Client: The target is a bacterial IAA acetyltransferase: MDIVHVRSHKKIWLPLLLVGDESEAMIDRYLERGELFVLHDPDARGLCVVTRESGGVAEIKNLAVAAAWRRRGYGKALIEFVCARYASSCHSLQLGTGEVPSTLAFYRACGFVPFDRIPAFFTRNYPRPIVEEGVLLRDMVYLRRRLSAGR

The starting design is an 83-residue minibinder: MTLQEKFAKAFGELIDFNDDDESEEYIAYRKRVKLAGSALAQIAEQAYKDGLLATEEEAVEFFKKYHKRFLKLEKKIREEKKQ

Backbone model:
Amino acid sequence: MDIVHVRSHKKIWLPLLLVGDESEAMIDRYLERGELFVLHDPDARGLCVVTRESGGVAEIKNLAVAAAWRRRGYGKALIEFVCARYASSCHSLQLGTGEVPSTLAFYRACGFVPFDRIPAFFTRNYPRPIVEEGVLLRDMVYLRRRLSAGR
Amino acid sequence: MTLQEKFAKAFGELIDFNDDDESEEYIAYRKRVKLAGSALAQIAEQAYKDGLLATEEEAVEFFKKYHKRFLKLEKKIREEKKQ
């Protein structure tokens, strides 16, 4: 398993980026300033995009695993890679997501806890309604996990 | 035809793989093209099931639009590498 930092031509990954975030316009707001990591085992199976925010905070802007390869630990592997990579320069890792029970359960199992909410984020920032597992996305729930640069 | 079979047909109309090219770069290209097709088929089908695309024809056009853009970008990248 190998996780590659992609520095150029990031839009070649748009088909998989759209799995993680259904709006190209939203992806465009973070893709170029973000760091894109593609997981191979041995072929490409998942990706994430991480931005550095102010105050020593890293944020996952996109996390996607190709449907054929889900439930094999790749999402967690990407998260643990990001935690290790950013621990020396950031004290926390955060993300915003839709209020979908399975998605929230996944992030809780990865050590994230809820800490904030942006009302009506999905209805205001996406041109069409987003429905996931029968849930109409409205508010964005923010989750965070502490990064420890060793003890 | 199922919606996934319609996507497979559209994929086949857009893609003409050279099965004789065994170079490491070309094999990697084929895998990226197949991954892109699989990802776009998933998104288009979900959007149709959720009512965001009104018809199967709209879902197939969504799939074609983004796959054509992917192929165009792959071609541009390969041409830049030759210079």

How does it sit?

Consultant: All structures and binding effects here are computed, not measured. The binder's second and third helices lie against a target helix carrying Ile12, Pro15, Leu18 and Val19. Around that nonpolar patch, binder Leu35, Asp50 and Leu52 reach target loops.

Client: Is predicted binding stronger or weaker with Tyr66Glu in the binder?

Consultant: Weaker. Tyr66, in the third helix, rests against target Leu14 and Leu18. The variant has no reliable pose, but a charged glutamate probably suits those leucines less than an aromatic ring does.

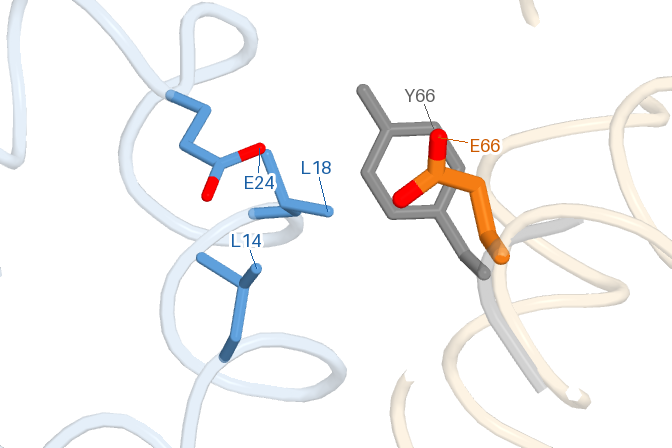
Tyr66Glu laid onto the earlier pose near target Leu14, Leu18 and Glu24, with the old side chain gray, the new one orange and target residues blue. Only one of the repeated predictions is pictured each time, with dashes for its possible hydrogen bonds; some don't hold up in repeat predictions, and the text doesn't count them.

Client: Is binding preserved in the Leu35Arg variant?

Consultant: No, it's predicted to fall sharply. Leu35, in the second helix, meets target Ala44. No dependable placement emerges with arginine, whose length and charge may fit that nonpolar contact poorly.

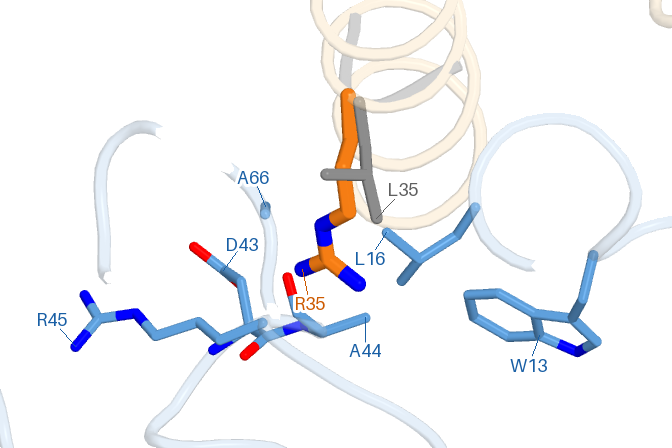
Leu35Arg laid onto the earlier pose near target Trp13, Leu16, Asp43 and Ala44.

Client: Tell me whether Ile43Ala binds better or worse than the running best.

Consultant: Far worse, as modelled. Ile43, in the second helix, covers target Leu18 and Val19. The alanine variant cannot be placed with confidence, so this design may depend on the larger side chain's contact.

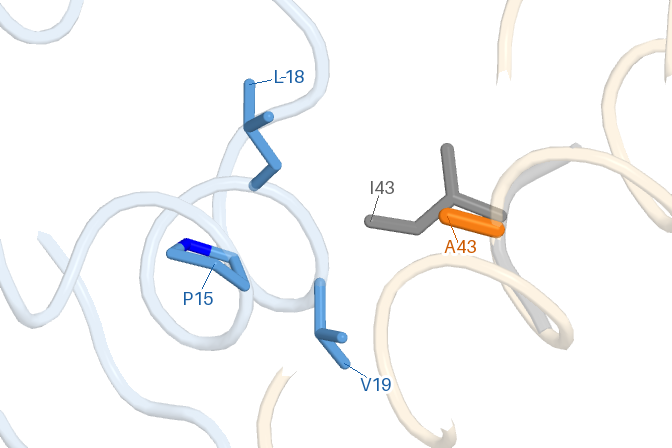
Ile43Ala laid onto the earlier pose near target Pro15, Leu18 and Val19.

Client: What does Tyr66Val/Ile77Val do to affinity?

Consultant: It greatly reduces predicted affinity and leaves the pose uncertain. Tyr66 meets target Leu14 and Leu18, while Ile77, further along the third helix, meets target His9 and Ile12. Valine shortens both side chains, and neither substitution can be blamed alone.

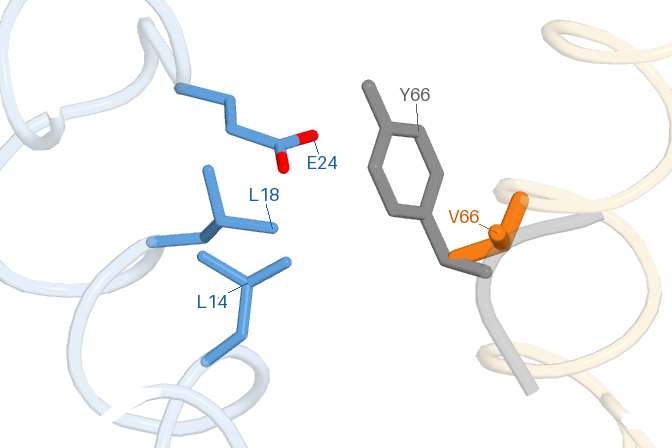
Tyr66Val beside target Leu14, Leu18 and Glu24.

Client: Pick the word for Glu74Ser/Ile77Val: stronger or weaker?

Consultant: Weaker, by prediction. Both original third-helix residues lean on target Ile12. Ser74 only grazes it, and Val77 keeps just target His9; binder Gln42 also loses target Val19. Thinner coverage of Ile12 plausibly contributes.

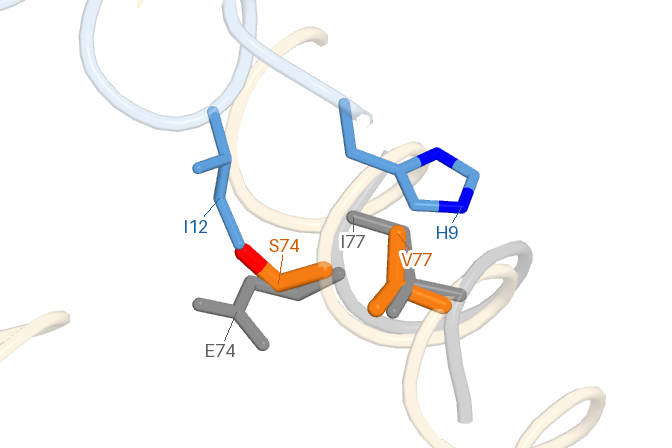
Glu74Ser/Ile77Val beside target His9 and Ile12.

Client: Does Leu40Ile preserve binding?

Consultant: No, computed binding drops steeply, with no trustworthy pose. Leu40, in the second helix, sits against target Pro15. Isoleucine is the same size but branches nearer the backbone, so shape may matter here as well as hydrophobicity.

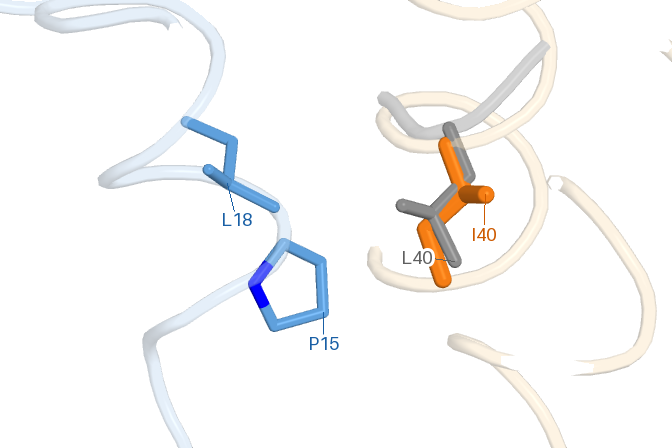
Leu40Ile beside target Pro15 and Leu18.

Client: Is Leu35Gly/Tyr66Ile better or worse than the running best?

Consultant: Predicted binding is far worse, and the placement is unresolved. Glycine removes the side chain that meets target Ala44 and may loosen the helix, while isoleucine replaces the ring against target Leu14 and Leu18. Either or both could be responsible.

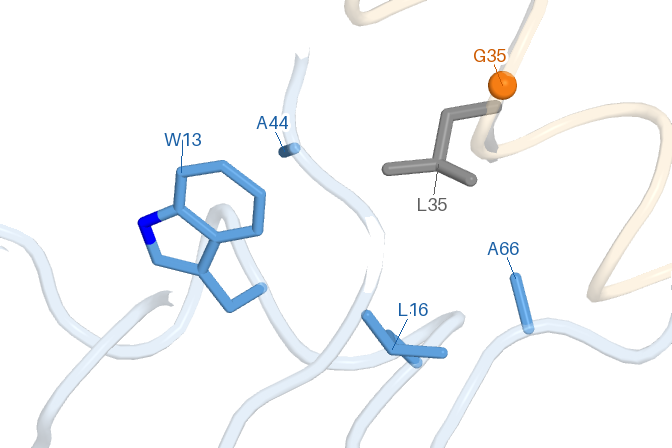
Leu35Gly laid onto the earlier pose near target Trp13, Leu16, Ala44 and Ala66.

Client: How does Asp50Pro affect affinity?

Consultant: It's expected to reduce it greatly. Asp50, late in the second helix, touches target Val131. No convincing pose emerges with proline, which lacks a backbone amide hydrogen and may distort that turn.

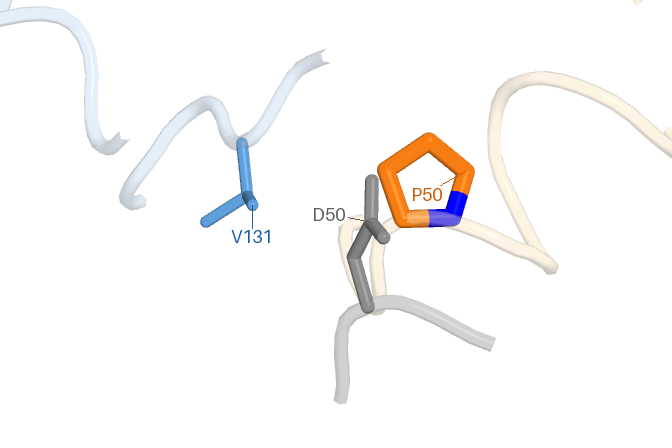
Asp50Pro beside target Val131.

Client: Stronger or weaker with Asp50Lys?

Consultant: Much stronger, by prediction. Where aspartate touches target Val131, lysine forms a salt bridge with target Glu22. A long, positive side chain appears to suit this acidic loop. This variant replaces the starting design as the running best.

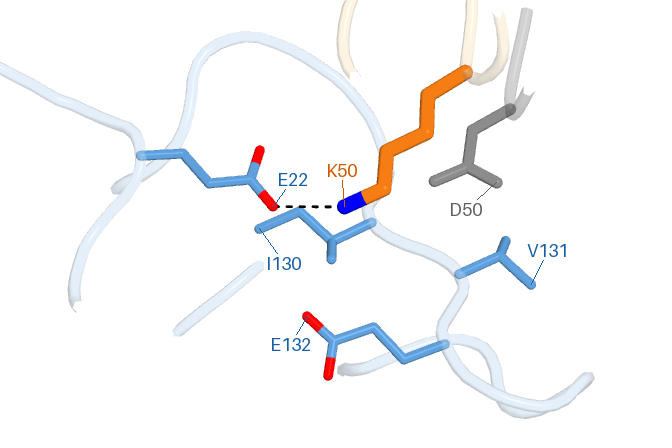
Asp50Lys beside target Glu22, Ile130, Val131 and Glu132.

Client: Is binding preserved when Ala39Ile is added?

Consultant: No, modelled binding is reduced. Ala39, in the second helix, meets target Pro15; isoleucine also reaches target Leu16, but binder Lys31 stops packing against target Asp43. The extra bulk may nudge the helix away, and Ala39 stays.

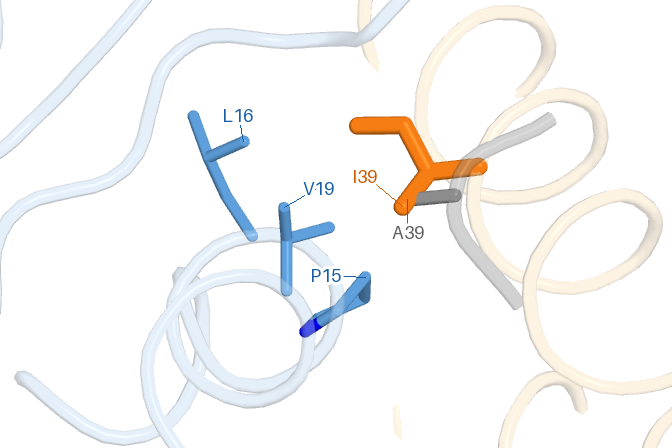
Ala39Ile beside target Pro15, Leu16 and Val19.

Client: Does His67Leu/Glu74Asp leave binding better or worse than the running best?

Consultant: Better, by prediction, and both third-helix substitutions carry forward. Position 67 has no consistent target contact with either residue, and Asp74 only brushes target Ile12, which Glu74 lies against. These contacts don't explain the gain, and neither substitution can take sole credit.

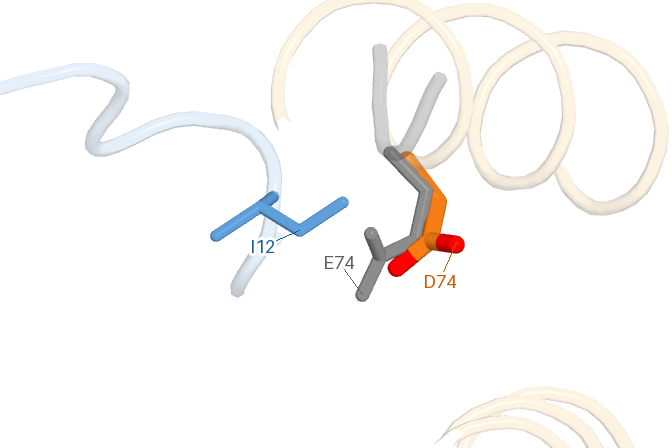
Glu74Asp beside target Ile12.

Client: What does Ala36Met do to affinity?

Consultant: It leaves predicted affinity about the same. In the second helix, methionine keeps alanine's contact with target Pro15 and adds target Trp13, while binder Leu52 loses target Ile130. The changes may offset each other, and Ala36 stays.

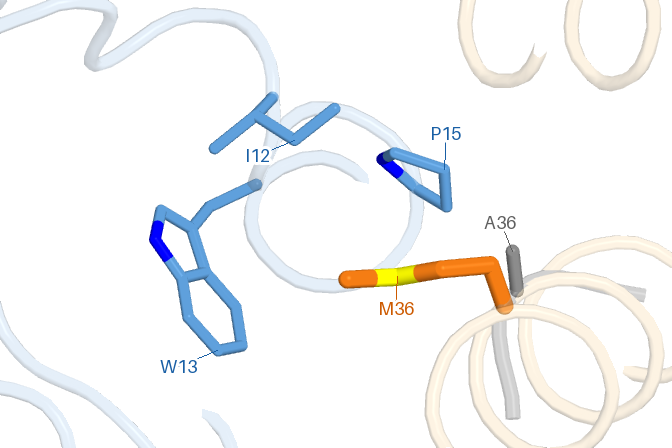
Ala36Met beside target Ile12, Trp13 and Pro15.

Client: Which word fits Lys50Gly: stronger or weaker?

Consultant: Much weaker, as computed, with no reliable pose. In the running best, Lys50 lies against target Val131 and forms salt bridges with target Glu22 and Glu132. Glycine offers neither reach nor charge, which supports a role for those pairings.

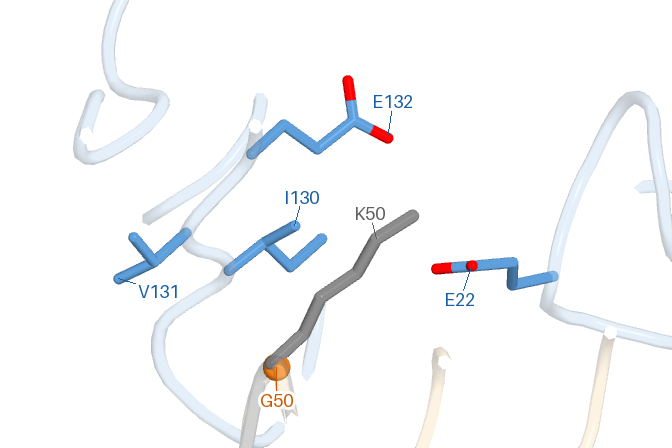
Lys50Gly laid onto the earlier pose near target Glu22, Ile130, Val131 and Glu132.

Client: Does binding hold up with Ala54Trp?

Consultant: No, it's predicted to decline, so Ala54 stays. This loop alanine scarcely reaches target Arg128, whereas tryptophan rests against it. Binder Lys50 also gains contact with target Ile130 and a backbone hydrogen bond with target Val131. These added contacts leave the decline unexplained.

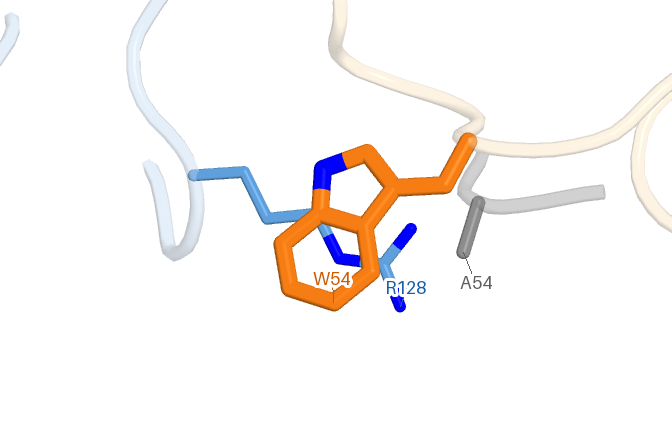
Ala54Trp beside target Arg128.

Client: Tell me whether Ile43Ala, added to the present running best, leaves it binding the target better or worse.

Consultant: Far better, as modelled, and it carries forward. Ala43 still meets target Leu18 and Val19. Binder Ala39 gains target Leu16, Gln42 gains target Val19, and Gln46 hydrogen-bonds to that valine's backbone, although binder Lys31 loses its salt bridge with target Asp43.

The same substitution fares far worse in the starting design. Perhaps, with Lys50, Leu67 and Asp74 present, the binder is anchored well enough for a smaller side chain to let the helix settle closer.

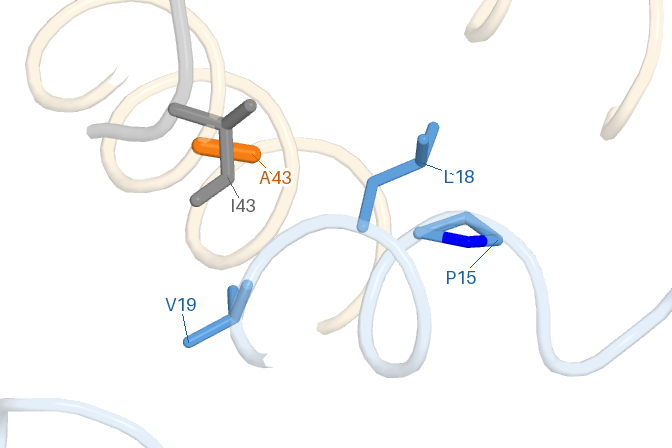
Ile43Ala beside target Pro15, Leu18 and Val19.

Client: What happens to affinity with Ala54Thr/Leu73Val?

Consultant: Predicted affinity is about unchanged, so neither is kept. Thr54 makes fuller contact with target Arg128 than alanine does. In the third helix, Val73 keeps target Ile12 but loses leucine's contact with target Lys11, and binder Leu52 loses target Glu22. Gains and losses may balance.

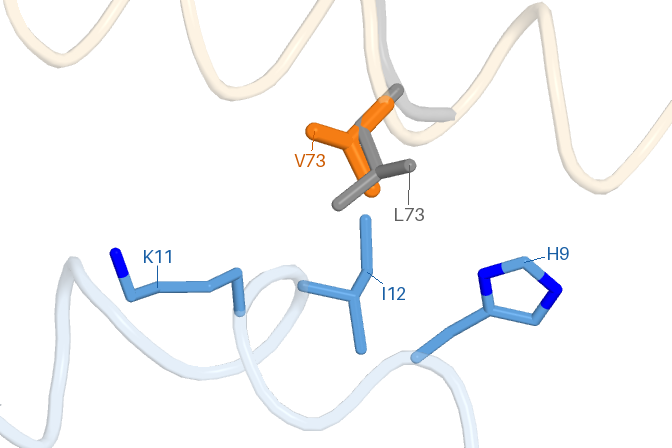
Leu73Val beside target His9, Lys11 and Ile12.

Client: Which design is best overall?

Consultant: Ile43Ala/Asp50Lys/His67Leu/Glu74Asp, which has a confidently modelled interface and is predicted to bind far better than the start: MTLQEKFAKAFGELIDFNDDDESEEYIAYRKRVKLAGSALAQAAEQAYKKGLLATEEEAVEFFKKYLKRFLKLDKKIREEKKQ

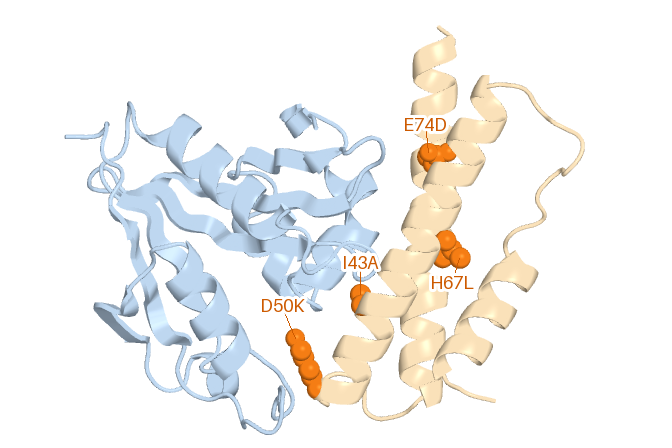
The final complex, with the target pale blue, the binder pale orange and side chains that differ from the start as orange spheres.

Client: What does this target want from a binder?

Consultant: The predictions favor a closely fitted nonpolar face against the target helix. On the binder, that means Leu40 and Phe70 at target Pro15, aromatic Tyr66 at target Leu14 and Leu18, and Leu73 and Ile77 at target Ile12, with Leu35 reaching target Ala44 alongside. Position 39 does better small, while 36 tolerates methionine.

They also favor a long, positive side chain at binder position 50, facing target Glu22 and Glu132. Alanine at 43 is favored only with the other retained substitutions present, and there binder Gln46 hydrogen-bonds to target Val19 and Glu22.

They disfavor proline or glycine at 50, arginine at 35, glutamate at 66, isoleucine at 39 or 40, and tryptophan at 54. Extra contact from a bulkier side chain does not by itself promise better predicted binding.